Designing a minibinder for a RidA family protein

The target is a RidA family protein from the Terrabacteria group.

Target sequence: MNVEPIHTADDDPRWQMPYTPALKVSGGATVYVSGVTAGPVYHSHPHLLEEFADVPSDPGEQAQRAFDNLERILIASGATLEDVVQLFRFIVDIDRNQDAINRVQAKRMSTRATSTTVEVTRLASAPGLWLELTAVAAVDENR

Starting binder sequence: GLDETAYHYILGNSLYIKARVVDRDDDYDDVYYFNLEYNFDTGKLESNVYFVDDDDDDDEYYMEEIDLDDVDDDILDLVYDIAEEVIEENR

Predicted complex (target, then binder):
């Protein structure tokens, strides 16, 4: 398996970009991870608010839990956070919450992954969630 | 202690190395992002570094460029050892 970072001639090392513009993946297996939040990965449908009652209000604590949930699912697939090639971040109130989330992410994964971040009005599982992550990982088939 | 991850790519006539170092401390975990460029024609290695501290009550943007002279020698040694290894592998 190979993961090749792709840049254009406009690349300029003066700018710290916490993501790569593109990754070209050849071979291996692809892991698609459903959205995770600070809430439980496994919960009732239709949603019951009591199952989300221990979600913290702090965006940094929510980010830690969301990355913990993502990491556990990736490990179950034979991957780690370092194998993520595409990350989507859905953030409620991005101006208030983004920097705390970014500080947590900086501790948890490298800047290699491609990344898209958007502000959303609310997240589906429960009120009081500030962040949802979904990821695609690339791994060798033997993992 | 120090945790490290790195990746690299070739673009034009340069090798670019991106390294991330996490400096775990009892009070703080600090993150350093290093950007290195090795030019195959000149043999010159240039670098810069960005710092992310663990303090989340700061109103400023979460990372800032700092002087390499402000980075502890053990972090610099780790990164430049990685860079030398990657350069040798791509000669």
């Amino acid at each position: 398996m190979n993961v090749e970072p792709i840049h254009t001639a406009d690349d300029d090392p003066r700018w710290q970009m916490p993501y790569t513009p593109a990754l070209k993946v050849s071979g291996g297996a692809t892991v698609y991870v459903s959205g995770v939040t600070a809430g439980p990965v496994y919960h009732s449908h239709p949603h019951l608010l009591e199952e989300f009652a221990d979600v913290p209000s702090d965006p940094g604590e929510q980010a830690q839990r969301a990355f913990d949930n993502l990491e556990r699912i990736l490990i179950a697939s034979g991957a780690t956070l370092e194998d993520v090639v595409q990350l989507f971040r859905f953030i409620v109130d991005i101006d208030r919450n983004q920097d705390a989330i970014n500080r947590v992410q900086a501790k948890r994964m490298s800047t290699r992954a491609t990344s898209t971040t958007v502000e959303v009005t609310r997240l589906a599982s429960a009120p009081g969630l500030w962040l949802e992550l979904t990821a695609v990982a690339a791994v060798d088939e033997n993992r | 202690g120090l945790d490290e991850t790195a990746y690299h790519y070739i673009l034009g006539n340069s090798l670019y190395i991106k390294a991330r170092v996490v400096d775990r401390d009892d009070d703080y975990d600090d993150v350093y992002y290093f950007n290195l460029e090795y030019n195959f024609d000149t043999g010159k290695l240039e670098s810069n570094v960005y710092f992310v501290d663990d303090d989340d009550d700061d109103d400023e943007y979460y990372m800032e460029e700092i002087d390499l002279d402000d980075v502890d020698d053990d972090i610099l040694d780790l990164v430049y050892d990685i860079a030398e290894e990657v350069i040798e592998e791509n000669r």

Every structure and binding outcome here comes from prediction, not measurement.

Q: Is the binder upgraded by histidine in place of Arg20 and glutamate in place of both Tyr62 and Met63?

A: No, a large predicted downgrade, with no dependable pose. Arg20, on the binder's second strand, had hydrogen-bonded to the backbone of target Ala106, Lys107 and Met109. Loop residues Tyr62 and Met63 had rested on target Asn102 and Arg103, and on target Gln16, respectively. Any of the substitutions could be responsible.

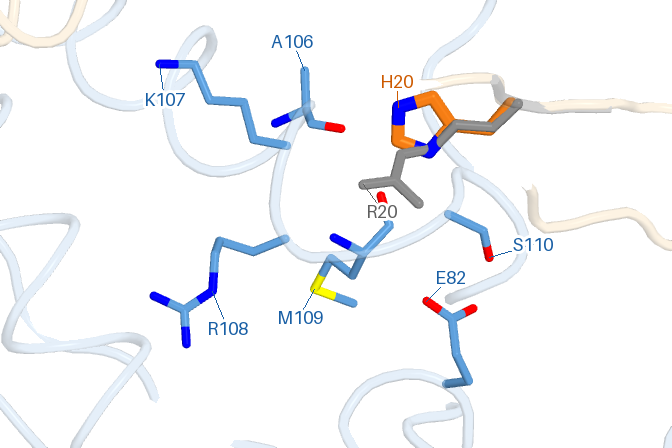
Histidine (new, orange) in place of Arg20 (old, gray), overlaid on the earlier pose near target Ala106, Lys107 and Met109 (blue). Throughout, dashed lines are the polar contacts of just the one model drawn; a bond that most other predictions lack is treated as absent in the text.

Q: Do tryptophan in place of Tyr7 and glutamate in place of Asp58 damage the interface?

A: Yes, predicted binding suffers badly, and the placement becomes uncertain. Tyr7, on the first strand, had packed against target Pro5, Thr111 and Arg112 and hydrogen-bonded to target Thr20 and Thr111. Binder Asp58 only grazed the target, so the bulkier tryptophan, lacking a hydroxyl, is the likelier cause.

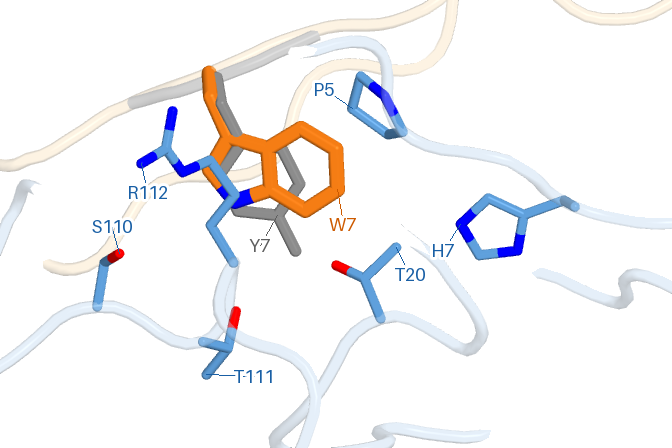
Tryptophan in place of Tyr7, overlaid on the earlier pose near target Pro5, Thr20 and Thr111.

Q: Do proline in place of Tyr9, isoleucine in place of Leu11 and phenylalanine in place of Met63 undermine the running best?

A: Yes, severely in the prediction, which finds no reliable pose. Binder Tyr9 had hydrogen-bonded to target His7 and Asp11, while neighboring Leu11 lay against target Thr8 and Asp11. Proline cannot make those bonds and may distort the first strand, though it is not tested alone.

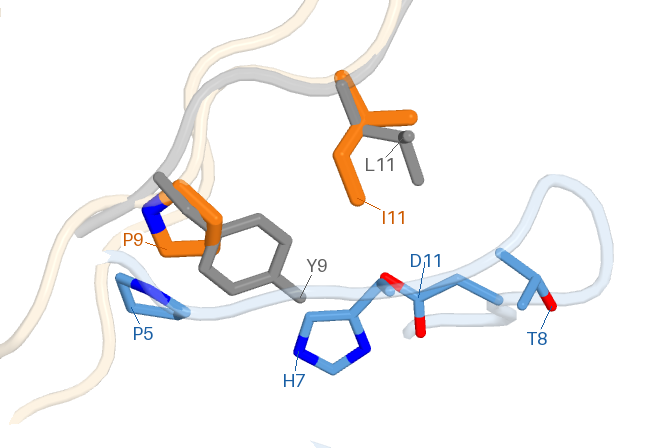
Proline in place of Tyr9 and isoleucine in place of Leu11, overlaid on the earlier pose near target His7, Thr8 and Asp11.

Q: Are histidine in place of Arg20 and lysine in place of Glu60 bad news for binding?

A: No, they are predicted good news, and this becomes the running best. His20 keeps hydrogen bonds to the backbone of target Ala106 and Met109, giving up the one to target Lys107. Loop position 60 only brushes target Asp99 and Arg103, before and after. The contacts do not explain the gain, but they show histidine fits, casting suspicion on the first round's glutamates.

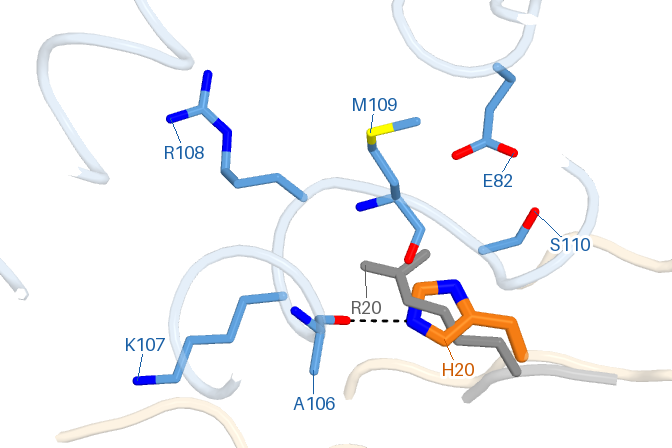
Histidine in place of Arg20, beside target Ala106, Met109 and Ser110.

Q: Could phenylalanine in place of Leu11, glutamate in place of Tyr16 and histidine in place of Met63 weaken the interaction?

A: Yes, they are predicted to weaken it greatly, leaving no trustworthy pose. Binder Tyr16 had covered target Pro13, and Met63 had touched target Gln16 and Pro18. A glutamate may suit the nonpolar proline surface poorly, although crowding at position 11 or the loop change could also matter.

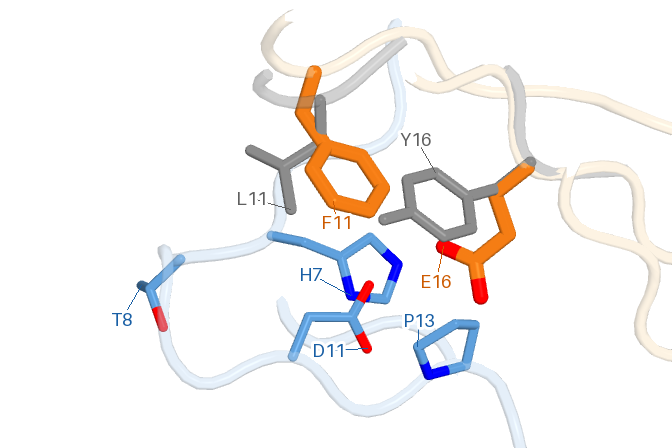
Phenylalanine in place of Leu11 and glutamate in place of Tyr16, overlaid on the earlier pose near target Asp11 and Pro13.

Q: Would phenylalanine in place of Tyr9, glycine in place of Leu11 and glutamate in place of Tyr62 be a gain or a loss?

A: A predicted loss. Phe9 still packs on target Pro5 and His7 but has no hydroxyl for hydrogen bonding. Gly11 and Glu62 make no lasting contact, and binder Tyr7 loses target Thr111. These losses apparently outweigh a new salt bridge between binder Asp54 and target Arg103.

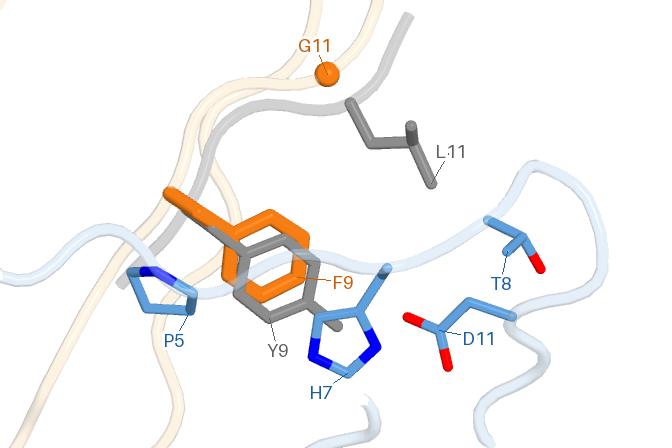
Phenylalanine in place of Tyr9 and glycine in place of Leu11, beside target Pro5, His7 and Asp11.

Q: Are methionine in place of Tyr50 and serine in place of Asp55 an upgrade?

A: No, more of a predicted sidegrade, and the running best stands. Met50, on the fourth strand, packs against target Gln16 as tyrosine did. Loop position 55 bonds to target Arg103 through its own backbone, which probably explains why its side chain can change.

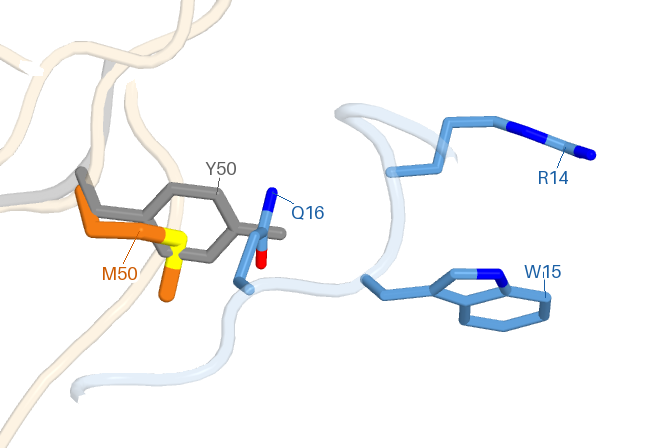
Methionine in place of Tyr50, beside target Gln16.

Q: Do threonine in place of Tyr9, asparagine in place of Leu11 and tyrosine in place of Val52 damage the interface?

A: Yes, modelled binding suffers greatly. The short Thr9 reaches only target Pro5, Asn11 holds no steady contact, and binder Tyr7 again loses target Thr111. Tyr52 gains a hydrogen bond to target Arg103 but drops valine's packing on target Ala106. The first strand seems to need its larger side chains.

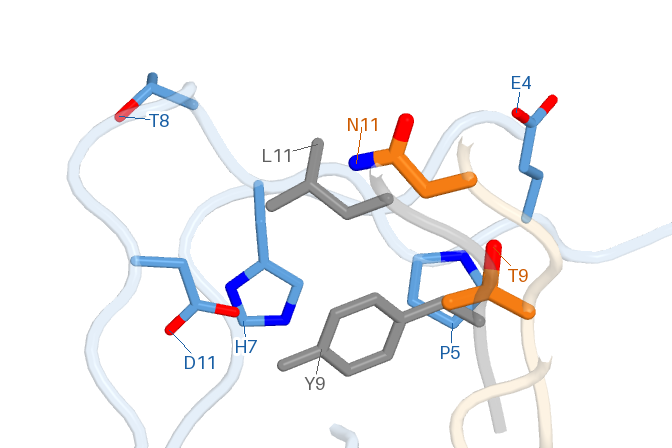
Threonine in place of Tyr9 and asparagine in place of Leu11, beside target Pro5, His7 and Asp11.

Q: Do tryptophan in place of Tyr9, tyrosine in place of Arg24 and serine in place of Asp53 undermine the running best?

A: Yes, they are predicted to undermine it. Trp9 keeps the packing but not the hydrogen bonds to target His7 and Asp11. Tyr24, on the second strand, loses arginine's bond to the backbone of target Lys107, while Ser53 preserves its backbone bond to target Arg103. The missing hydrogen bonds plausibly explain the decline.

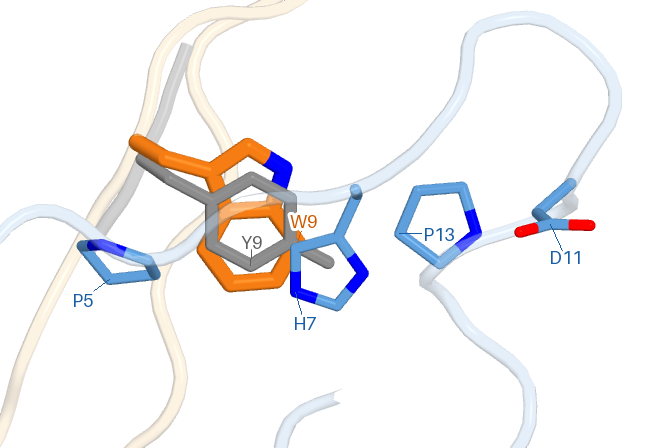
Tryptophan in place of Tyr9, beside target Pro5, His7 and Asp11.

Q: Are phenylalanine in place of His20, aspartate in place of Arg24 and glutamine in place of Asn48 bad news for binding?

A: Yes, very bad news in the prediction, with no settled pose. Binder His20 and Arg24 had bonded to the target backbone around Ala106 to Met109, where a helix ends. Neither replacement can donate a side-chain hydrogen bond, a likely reason, since binder Asn48 had no stable contact to lose.

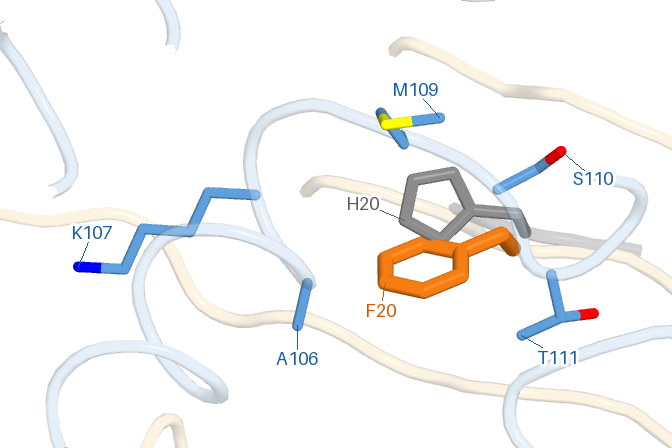
Phenylalanine in place of His20, overlaid on the earlier pose near target Ala106, Met109 and Ser110.

Q: Could isoleucine in place of Glu37, phenylalanine in place of Tyr50 and proline in place of Met63 weaken the interaction?

A: Unlikely; they are predicted to strengthen it greatly, giving a new running best. Ile37, on the third strand, packs on target Pro13, which glutamate scarcely reached. Phe50 stays on target Gln16, while Pro63 only skims it. Nonpolar cover for the target's proline is a plausible benefit, but the credit cannot be divided.

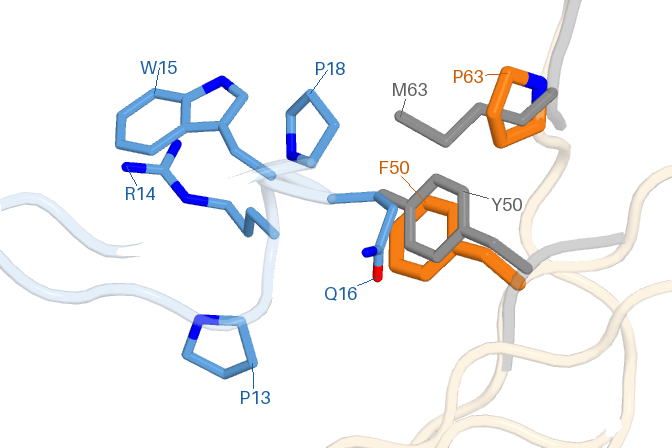
Phenylalanine in place of Tyr50 and proline in place of Met63, beside target Gln16 and Pro18.

Q: Would serine in place of His20, glutamine in place of Asp29 and asparagine in place of Tyr61 be a gain or a loss?

A: A large predicted loss. The binder adopts a different pose, and none of the new residues keeps a steady contact. Gone are His20's bonds to the target backbone, Asp29's packing on target Lys107, and Tyr61's packing on target Asp99, Asn102 and Arg103. Together these probably anchored the binder along that helix.

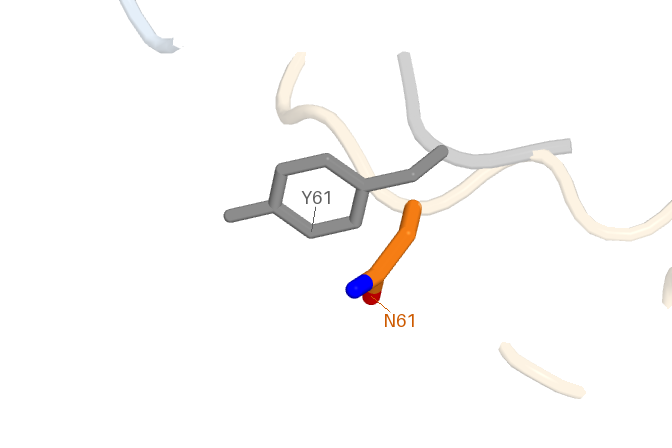
Asparagine in place of Tyr61, with the old binder laid onto the new pose and no target residue near enough to draw.

Q: Are glutamate in place of Tyr9, arginine in place of Lys18 and tyrosine in place of Phe50 an upgrade?

A: No, a steep predicted downgrade, without a credible pose. Glutamate removes the ring that lay on target Pro5 and His7 and may repel target Asp11, which binder Lys18 had just brushed. Tyr50 worked in earlier designs, making it a weaker suspect.

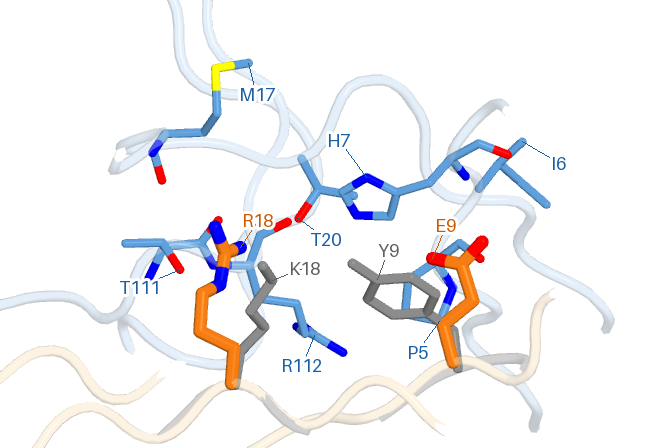
Glutamate in place of Tyr9 and arginine in place of Lys18, overlaid on the earlier pose near target Pro5 and His7.

Q: Do lysine in place of Asn35, glutamate in place of Asp54 and asparagine in place of Asp59 damage the interface?

A: Yes, predicted binding suffers heavily. Lys35, on the third strand, adds a salt bridge to target Asp11, but binder Ile37 loses target Pro13 and binder Tyr7 loses its bond to the backbone of target Thr111. Glu54 keeps the salt bridge to target Lys107 but not to target Arg103; Asn59 remains peripheral. A new charge pair apparently cannot offset disruption elsewhere.

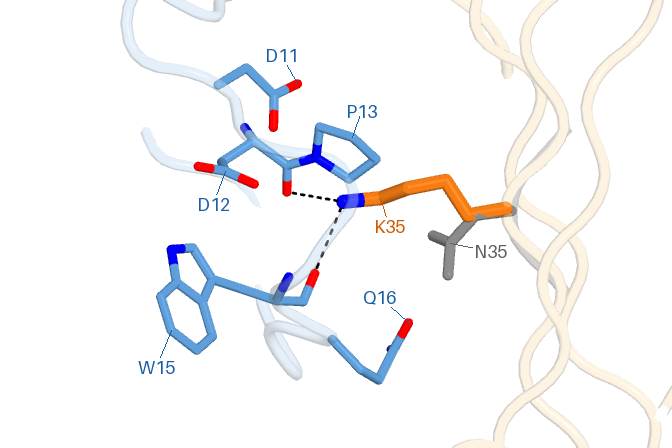
Lysine in place of Asn35, beside target Asp11, Asp12 and Pro13.

Q: Do valine in place of Tyr16, glycine in place of Ser47 and serine in place of Asp58 undermine the running best?

A: No, they are predicted to build on it, and are carried forward. Val16 packs on target Pro13, whereas tyrosine had come to lie on target Asp11. Binder Leu11 also shifts toward that proline, leaving target His7 and Thr8. Neither Gly47 nor Ser58 holds a contact, though Asp58's backbone had bonded to target Arg103. A snugger nonpolar patch may explain the gain.

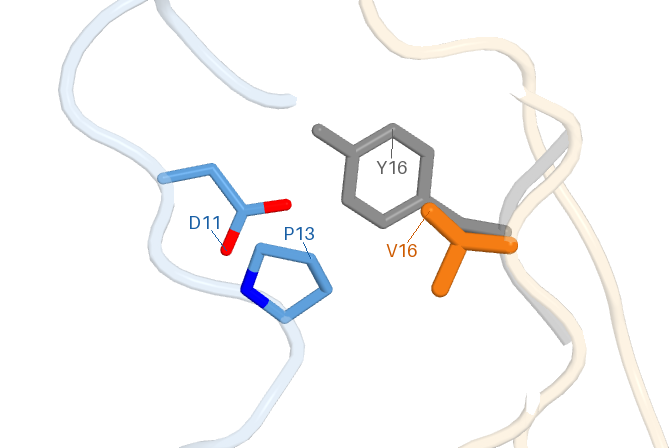
Valine in place of Tyr16, beside target Asp11 and Pro13.

Q: Are proline in place of Tyr7, methionine in place of Asn35 and serine in place of Asp54 bad news for binding?

A: Yes, predicted to be very bad, with no convincing pose. Binder Tyr7 had gripped target Thr111, Asn35 had hydrogen-bonded to the backbone of target Pro13, Arg14 and Trp15, and Asp54 had paired with target Lys107. Each replacement lacks the chemistry for its predecessor's job, so blame cannot be assigned.

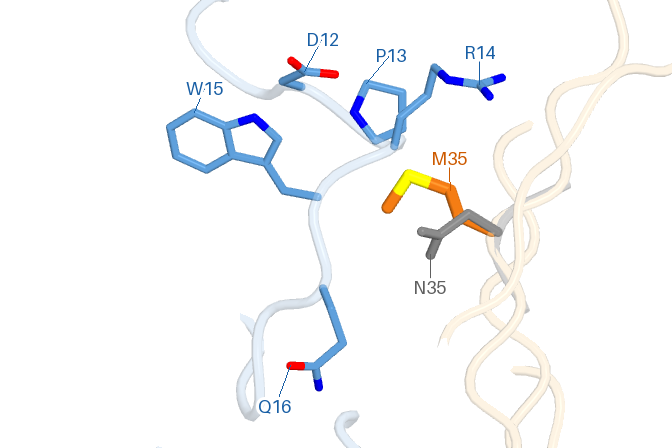
Methionine in place of Asn35, overlaid on the earlier pose near target Pro13, Arg14 and Trp15.

Q: Could phenylalanine in place of Tyr33 and glutamate in place of Lys60 weaken the interaction?

A: Unlikely; predicted binding stays similar, and the running best is kept. Phe33 still packs on target Gln16 and Thr111 and adds target Ala106, suggesting the hydroxyl is dispensable. Glu60 loses lysine's salt bridge to target Asp99 but retains the backbone bond to target Arg103.

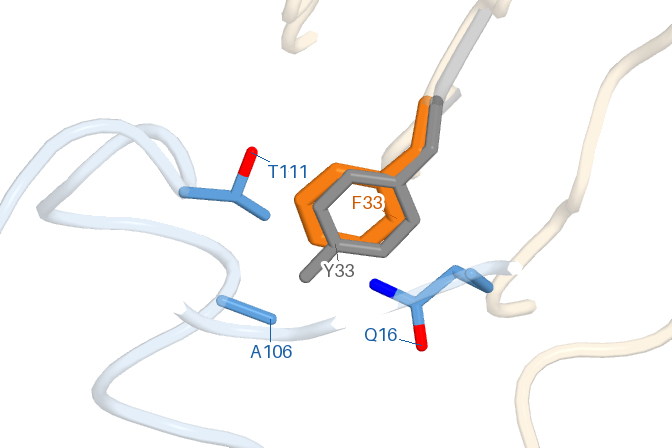
Phenylalanine in place of Tyr33, beside target Gln16, Ala106 and Thr111.

The overall best comes from the fifteenth round and is predicted to bind far better than the start. It carries Val16, His20, Ile37, Gly47, Phe50, Ser58, Lys60 and Pro63.

Final binder sequence: GLDETAYHYILGNSLVIKAHVVDRDDDYDDVYYFNLIYNFDTGKLEGNVFFVDDDDDSDKYYPEEIDLDDVDDDILDLVYDIAEEVIEENR

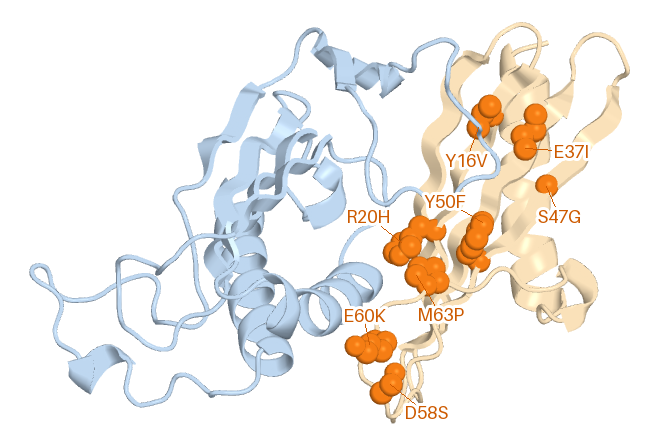
The final complex, with the target pale blue, the binder pale orange and side chains that differ from the start as orange spheres.

Because substitutions came in groups, the lessons for single positions are inferences. The predictions favor tyrosines at binder positions 7 and 9, combining ring packing with hydrogen bonds to target Thr111 and Asp11. They favor aliphatic side chains at binder positions 11, 16 and 37 around target Pro13, and nonpolar bulk at binder positions 33 and 50 against target Gln16. Exposed target backbone suits hydrogen-bond donors, namely binder Lys18, His20, Arg24 and Asn35. Along the target helix, binder Tyr61 supplies packing and binder Asp54 pairs with target Lys107.

The predictions disfavor proline in the first strand, replacing either of its tyrosines, removing the donors at binder positions 20 and 24, and adding charge beside target Pro13 at the expense of nonpolar packing.